The target is a bacterial type II toxin-antitoxin system toxin of the RelE/ParE family.

Target sequence: MFSIEYYNEAVQRDILALPAPLLARYAGLTRRMTIDGPNLAEPHTKAFGDGLFELRLKATNGIARVFYCTLVGRRIVMLHGSVKKTQTTPVRHRRLAEIRMRNVKKC

Starting nanobody, numbered sequentially along its chain: QVQLQESGGGLVQAGGSLRLSCAASGSLFDDDAAGWYRQAPGKQREFVAISLYDWILYAGSVKGRFTISRDNAKNTVYLQMNSLEPEDTAVYYCNVITDDGEYWGQGTQVTVSA

The predicted pose of the binder on its target:
Amino acid sequence: MFSIEYYNEAVQRDILALPAPLLARYAGLTRRMTIDGPNLAEPHTKAFGDGLFELRLKATNGIARVFYCTLVGRRIVMLHGSVKKTQTTPVRHRRLAEIRMRNVKKC
Amino acid sequence: QVQLQESGGGLVQAGGSLRLSCAASGSLFDDDAAGWYRQAPGKQREFVAISLYDWILYAGSVKGRFTISRDNAKNTVYLQMNSLEPEDTAVYYCNVITDDGEYWGQGTQVTVSA
């Protein structure tokens, strides 16, 4: 069984501040990840390689993305969450997640 | 179609406890996301806790002090609030997300005095 961790308190706070329908979706998918593993496959997750993943949340009130990575010991670390304004460049959000993934893997 | 009614709010001194209840007018199933939000004066509504099957999430500010539970046979969601602080003063709202929609109660006032 996998565990869910957060990069820091700010990441946790940002993700838990998602609108209620999206947060309910987050809860459901993260529960599945603890049982079935970090890769739930499309359309729910996207794998980028090196253990970097994107959780894709969709509900009637919008979409959100949560980047996460996997560490040894069946650990999932949430790195960055954002509510979608599709005008925000994916490169910026992915780059932040990659930096944070490197930081957690160093320790 | 679900209607939600909160109860159990009130005035309590810091360090005290309250138990909130949320009665649903229809059936609650394990895969319905049931939770609590709160709104303090002049602030936006914020997440407190959510329950889905055996999976529970808490806001960092309440973790260890608040406990969400549910009794699906009674179609009721509970929030046990211990070690209350003045910063917990707010209107507390019950929330249920089902396949059919997003449902909210009308709220119950919790006031924590120093």

All structures and binding changes here come from computational prediction, and none was measured in the lab.

## Variant 1: D54L/L57S

The binder's Asp54 forms a salt bridge with target Arg31, and its Leu57 rests against target Tyr26 and Ala27. What does D54L/L57S do to this stretch of CDR2?

The modelled interaction gets weaker, so the starting design remains the baseline. The nanobody docks differently, with Leu54 finding no lasting partner and Ser57 hydrogen bonding to target Arg100. Giving up a charge pair and a hydrophobic contact together probably undermines the original placement.

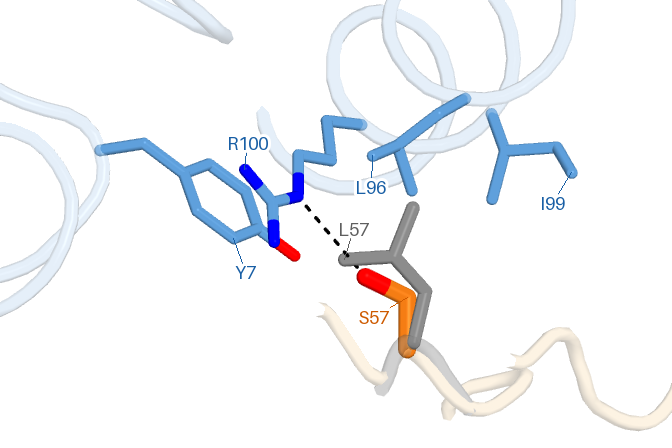
L57S near target Tyr7, Leu96, Ile99 and Arg100, with the old binder laid onto the new pose (old side chain gray, new orange, target residues blue). In every panel, a dashed line is a polar contact in that particular model; the discussion ignores those that don't recur across predictions.

## Variant 2: I50F/L52F

Binder Ile50 sits on target Ala24, and binder Leu52 on target Ala27. How do the aromatic rings of I50F/L52F fare against these alanines?

They come out far behind in the prediction, and no reliable binding arrangement emerges. Alanines let a partner approach a helix closely, so there may be too little room for two rings.

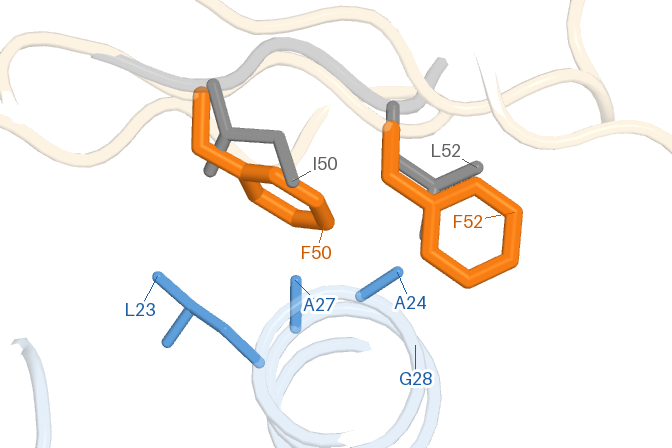
I50F/L52F laid onto the earlier pose, beside target Leu23, Ala24, Ala27 and Gly28.

## Variant 3: Y53R/I56R

Binder Tyr53 lies against target Arg31, while binder Ile56 has no consistent target contact. What happens when Y53R/I56R adds two positive charges?

The modelled interaction gets much stronger, and this variant becomes the baseline. Arg53 lies against target Arg31 despite their like charges, Arg56 has no steady partner, and binder Leu52 loses its packing against target Ala27. These contacts do not explain the gain, and neither mutation can be credited alone.

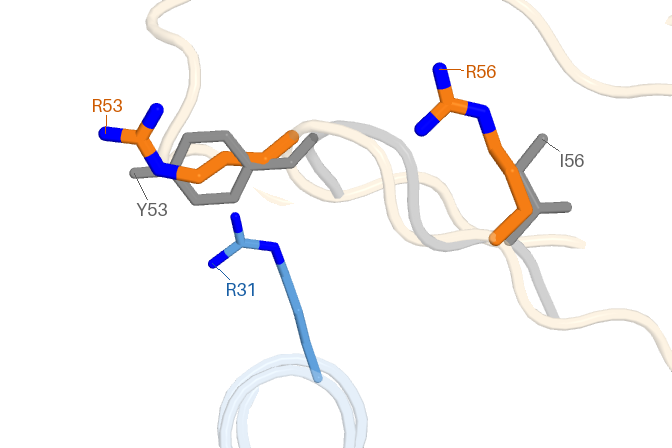
Y53R/I56R with target Arg31.

## Variant 4: I97V/E102D

In the binder's CDR3, Ile97 covers target Ala20, Pro21 and Ala24, and Glu102 meets the same proline. Does shortening each by one carbon, with I97V/E102D, matter?

The prediction is essentially unchanged, and the baseline stays. Val97 and Asp102 reach the same target residues, which suggests that the extra carbons contribute little.

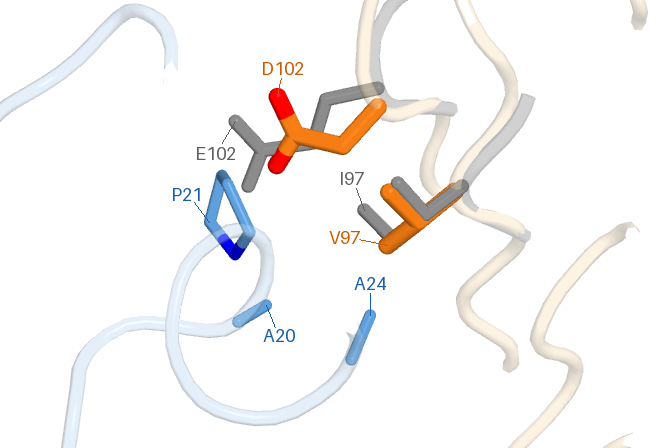
I97V/E102D with target Ala20, Pro21 and Ala24.

## Variant 5: R53E/W55L

Binder Arg53 neighbors target Arg31. Binder Trp55 spans target Ile4, Ala27, Thr30, Arg31 and Thr34, hydrogen bonding to Thr30 and the Ala27 backbone. What is the net effect of R53E/W55L?

The predicted effect is strongly negative. Glu53 touches target Arg31 without forming a salt bridge, and Leu55 reaches only Ala27 and Arg31, with no hydrogen bonds. Binder Leu52 regains target Ala27, but binder Leu57 loses target Tyr26. Removing the broad indole ring is the likely cost, though the charge reversal may contribute.

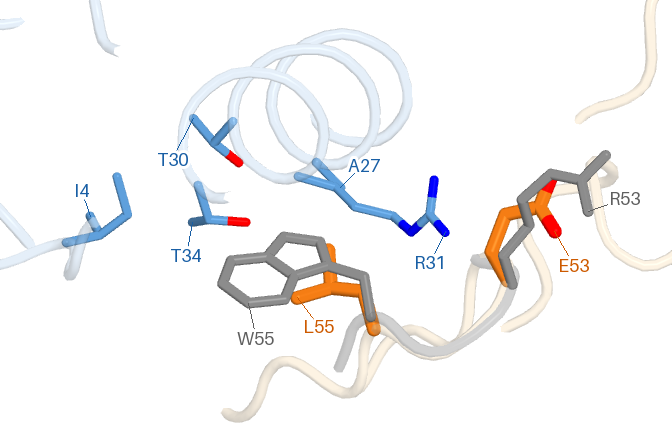
R53E/W55L with target Ile4, Ala27, Thr30, Arg31 and Thr34.

## Variant 6: L52S/D54N

In the baseline, Leu52 only grazes target Ala24, Gly28 and Arg31, while Asp54 pairs with that arginine. What if L52S/D54N makes both polar and neutral?

The variant scores far below the baseline and cannot be placed with confidence. Asparagine has roughly aspartate's shape without its charge, so a lost salt bridge is one plausible cause. Serine's lack of hydrophobic bulk is another.

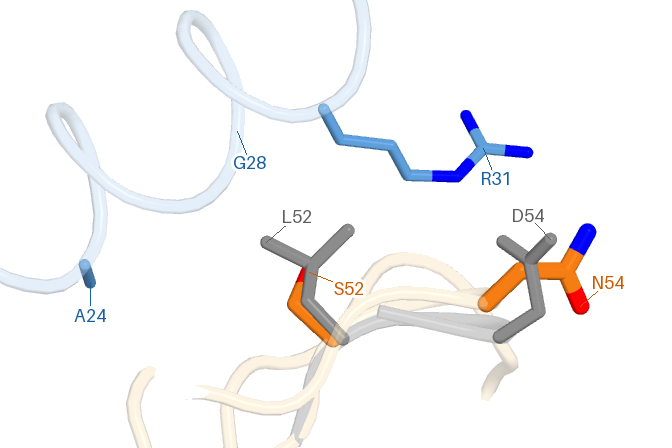
L52S/D54N laid onto the earlier pose, near target Ala24, Gly28 and Arg31.

## Variant 7: I50P/Y58L

Binder Ile50 contacts target Ala24, and binder Tyr58 brushes target Gln12 and Leu16. Where does I50P/Y58L land?

It lands far behind in the prediction, with no dependable pose. Proline removes a backbone hydrogen bond donor and may distort the strand leading into CDR2, although losing the tyrosine could also matter.

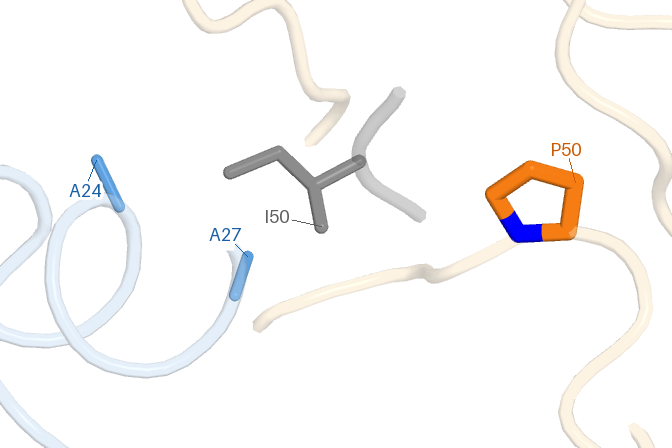
I50P laid onto the earlier pose, beside target Ala24 and Ala27.

## Variant 8: W55R/T98N

Binder Trp55 lies across target Ile4 and the helix from Ala27 to Thr34, whereas binder Thr98 makes no lasting contact. What follows from W55R/T98N?

The modelled interaction gets much weaker, and the docking is uncertain. The tryptophan's removal is the likelier cause, since arginine would struggle to reproduce its flat packing and would bring another positive charge toward target Arg31.

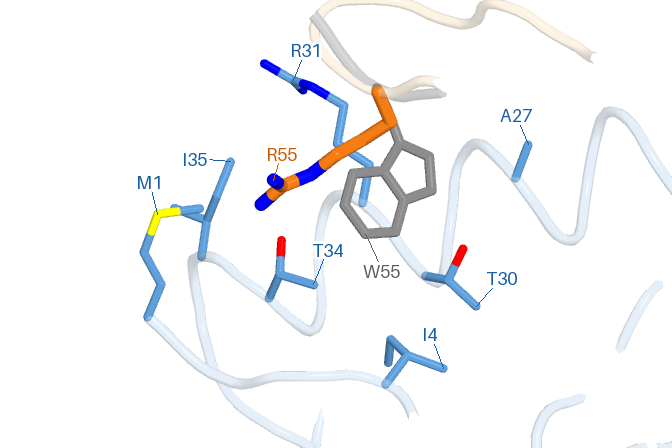
W55R laid onto the earlier pose, among target residues including Ile4, Ala27, Thr30, Arg31 and Thr34.

## Variant 9: R53K/I97V

Binder Arg53 leans on target Arg31, and binder Ile97 on target Ala20, Pro21 and Ala24. How does R53K/I97V compare?

It scores about level with the baseline and is not carried forward. Lys53 and Val97 keep the same partners, presumably because each preserves the chemical character of the residue it replaces.

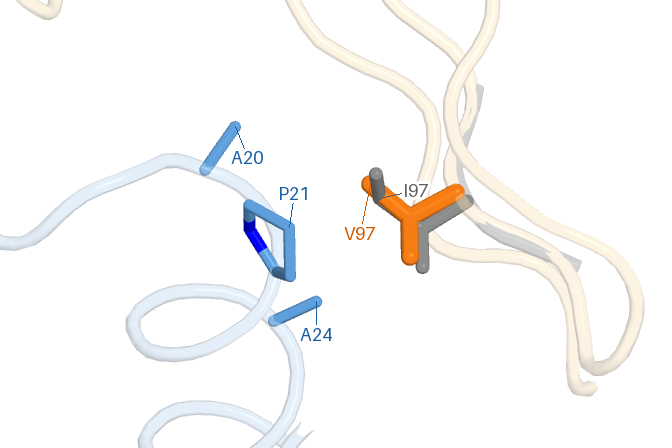
I97V with target Ala20, Pro21 and Ala24.

## Variant 10: L52F/R53L

Binder Leu52 skims target Ala24, Gly28 and Arg31, and binder Arg53 sits close to that arginine's like charge. Does the more hydrophobic L52F/R53L suit this patch?

The predicted effect is large and negative, with no trustworthy pose. Both variants carrying Phe52 have fared poorly, which hints at crowding, but neither tests it alone.

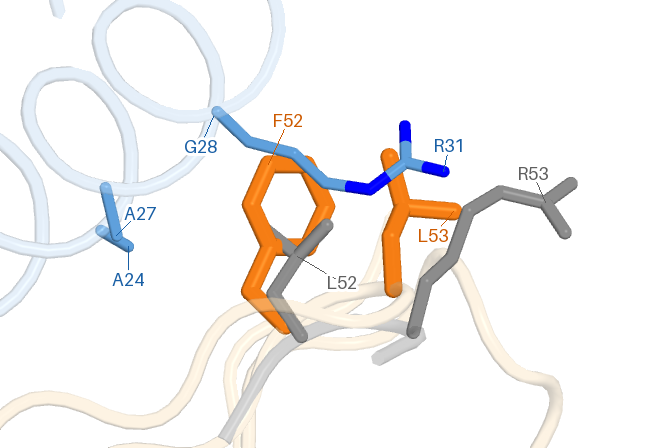
L52F/R53L laid onto the earlier pose, near target Ala24, Ala27, Gly28 and Arg31.

## Variant 11: D54E/Y58H

Binder Asp54 bridges to target Arg31, and binder Tyr58 lightly touches target Gln12 and Leu16. What comes of D54E/Y58H, which keeps both an acid and a ring?

The variant scores far below the baseline and adopts a different pose. Glu54 has no salt bridge and merely grazes target Ile4, while His58 holds no steady contact. The acid's length may matter as well as its charge, though histidine could share the blame.

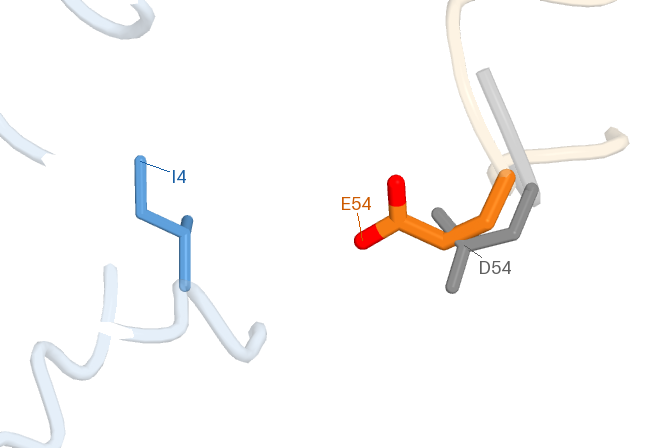
D54E near target Ile4, with the old binder laid onto the new pose.

## Variant 12: Y58N/N95K

Binder Tyr58 just reaches target Gln12 and Leu16, and binder Asn95 just reaches target Ala20. How much can Y58N/N95K change?

The modelled interaction gets far weaker, leaving no convincing placement. Such faint contacts hardly explain this. These residues may support the nanobody's own shape, or lysine may fit poorly near target Ala20.

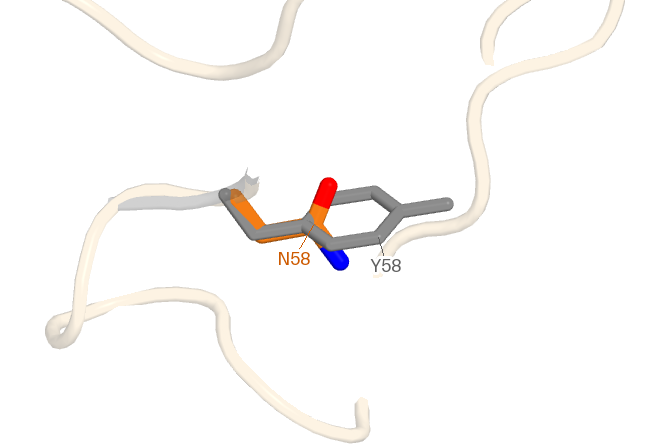
Y58N laid onto the earlier pose, with no target residue near enough to draw.

## Variant 13: L52W/I97L

Binder Leu52 borders target Ala24, Gly28 and Arg31, while binder Ile97 fits against target Ala20, Pro21 and Ala24. What should we expect from L52W/I97L?

It comes out far behind in the prediction, and its position is unresolved. Tryptophan may crowd the target helix. Leucine also branches farther from the backbone than isoleucine, which could spoil the fit at position 97.

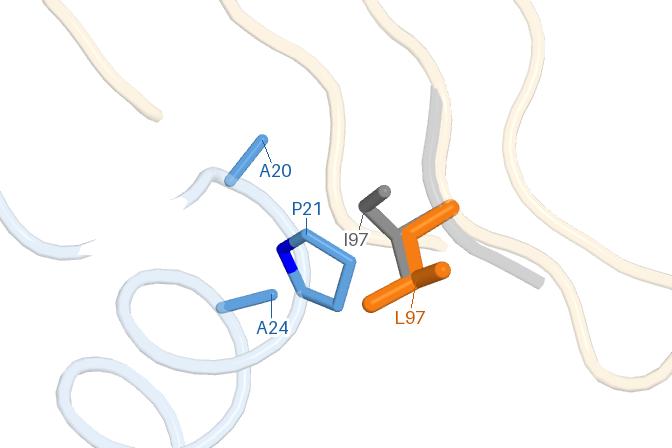
I97L laid onto the earlier pose, beside target Ala20, Pro21 and Ala24.

## Variant 14: D54N/I97M

Take binder Asp54, paired with target Arg31, and binder Ile97, on target Ala20, Pro21 and Ala24. Which way does D54N/I97M move the prediction?

The predicted effect is strongly negative, and the pose shifts. Asn54 has no stable partner, while Met97 keeps target Pro21 and Ala24 but loses Ala20. Both the missing charge and the longer, more flexible methionine could loosen the fit.

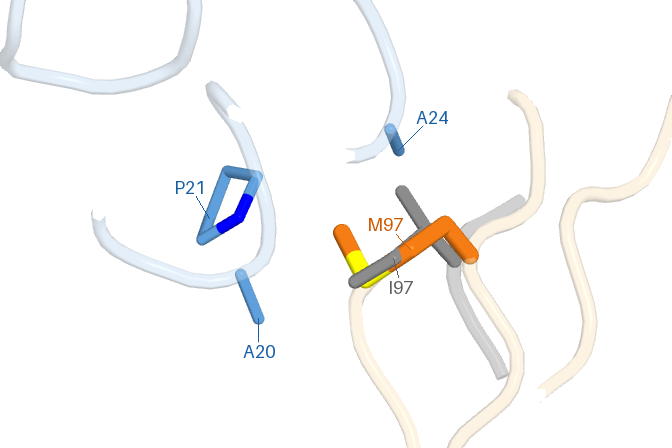
I97M with target Ala20, Pro21 and Ala24.

## Variant 15: R53K/I97R

Binder Arg53 adjoins target Arg31, and binder Ile97 covers target Ala20, Pro21 and Ala24. What happens with R53K/I97R?

It scores far below the baseline, without a reliable pose. Lys53 was tolerated in variant 9, so suspicion falls on Arg97, a long, charged side chain facing a small nonpolar patch.

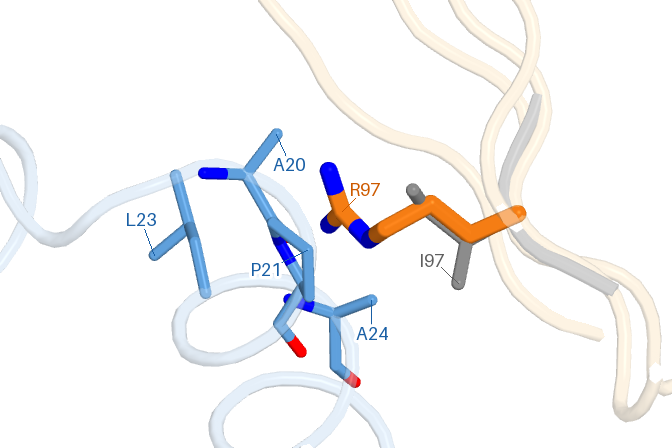
I97R laid onto the earlier pose, near target Ala20, Pro21, Leu23 and Ala24.

## Variant 16: R53K/N95D

With binder Arg53 against target Arg31 and binder Asn95 brushing target Ala20, does R53K/N95D make a difference?

The modelled interaction gets much weaker. Both new residues keep the old contacts, although binder Trp55 loses target Ile4. Since Lys53 was tolerated before, Asp95 is the likelier cause, perhaps because a charge is costly to shield from water there.

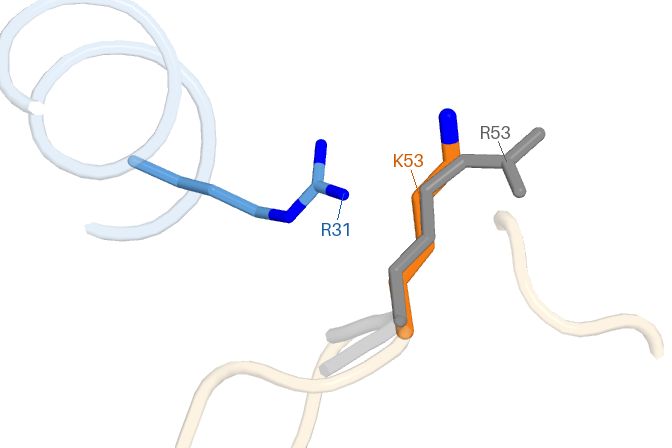
R53K with target Arg31.

## Variant 17: I50D/R53Y

Binder Ile50 rests on target Ala24, and binder Arg53 on target Arg31. How does I50D/R53Y fare, adding an acid and restoring the original tyrosine?

It falls far behind in the prediction and yields no clear docking. Aspartate is probably a poor partner for an alanine methyl group, and Tyr53 may undo some of the gain from variant 3.

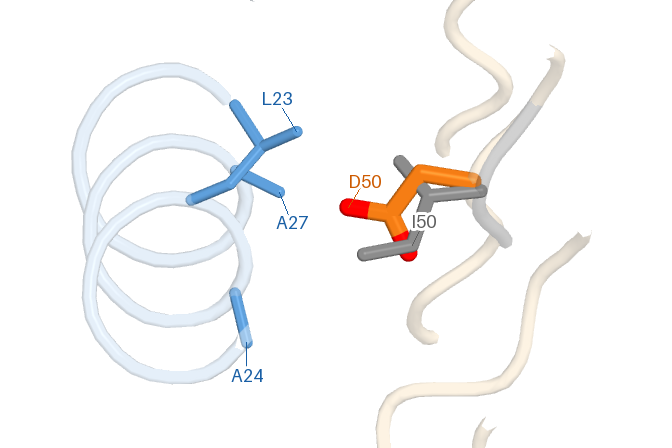
I50D laid onto the earlier pose, beside target Leu23, Ala24 and Ala27.

## Variant 18: L57I/I97V

Binder Leu57 contacts target Tyr26 and Ala27, and binder Ile97 contacts target Ala20, Pro21 and Ala24. What does reshaping them with L57I/I97V do?

The variant scores above the baseline and replaces it. Both residues keep their partners, Ile57 also reaches target Leu16, and binder Ile50 and Leu52 gain packing against target Ala27. Earlier variants with Val97 came out level, so Ile57 plausibly drives the closer fit, but it is not tested alone.

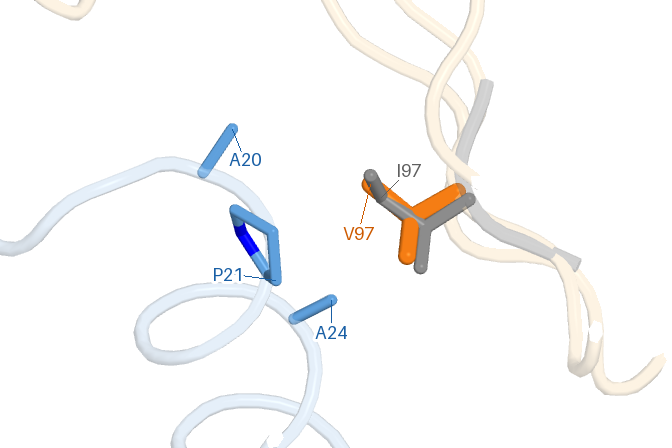
I97V against target Ala20, Pro21 and Ala24.

## Variant 19: A59H/V97L

Binder Ala59 scarcely reaches target Leu16, and binder Val97 sits on target Ala20, Pro21 and Ala24. What if A59H/V97L enlarges both?

The predicted effect is strongly negative, with no credible pose, so neither mutation is kept. Both variants containing Leu97 fall far behind, suggesting a preference for branching next to the backbone, although His59 might also crowd target Leu16.

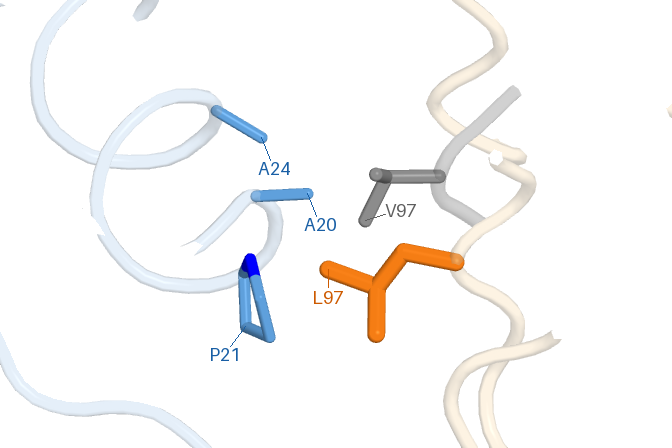
V97L with target Ala20, Pro21 and Ala24.

## What the predictions favor

The best design is variant 18, which carries Y53R/L57I/I56R/I97V. It has a confidently modelled interface and comes out far ahead of the start in the prediction.

Final sequence: QVQLQESGGGLVQAGGSLRLSCAASGSLFDDDAAGWYRQAPGKQREFVAISLRDWRIYAGSVKGRFTISRDNAKNTVYLQMNSLEPEDTAVYYCNVVTDDGEYWGQGTQVTVSA

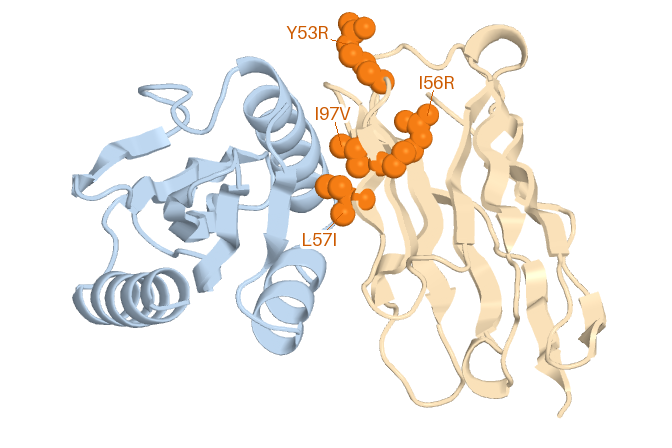
The final complex, with the target pale blue, the binder pale orange and the side chains that differ from the start as orange spheres.

The predictions favor a close, mostly hydrophobic fit along the target's helical surface from Leu16 to Thr34. In CDR2, that means a tryptophan at 55 for broad packing and hydrogen bonds, an aspartate at 54 to pair with target Arg31, and aliphatic residues at 50, 52 and 57 around target Ala27, with Ile57 extending to target Leu16. Arginines at binder positions 53 and 56 are favored as a pair for reasons the contacts leave open, and lysine appears acceptable at 53.

Against target Ala20, Pro21 and Ala24, binder position 97 does best with valine or isoleucine. The binder's Ala33, Tyr37, Phe47, Glu102 and Trp104 complete this surface, though among these only Glu102 was varied.

The predictions disfavor variants that replace binder Asp54 or Trp55, put aromatic rings at 50 or 52, put proline at 50, introduce charge at 50, 95 or 97, or use leucine or methionine at 97. Variants that alter the lightly contacting Tyr58 or Ala59 also fall behind. Because every variant changes two residues, these preferences are inferences, firmest where the same pattern recurs.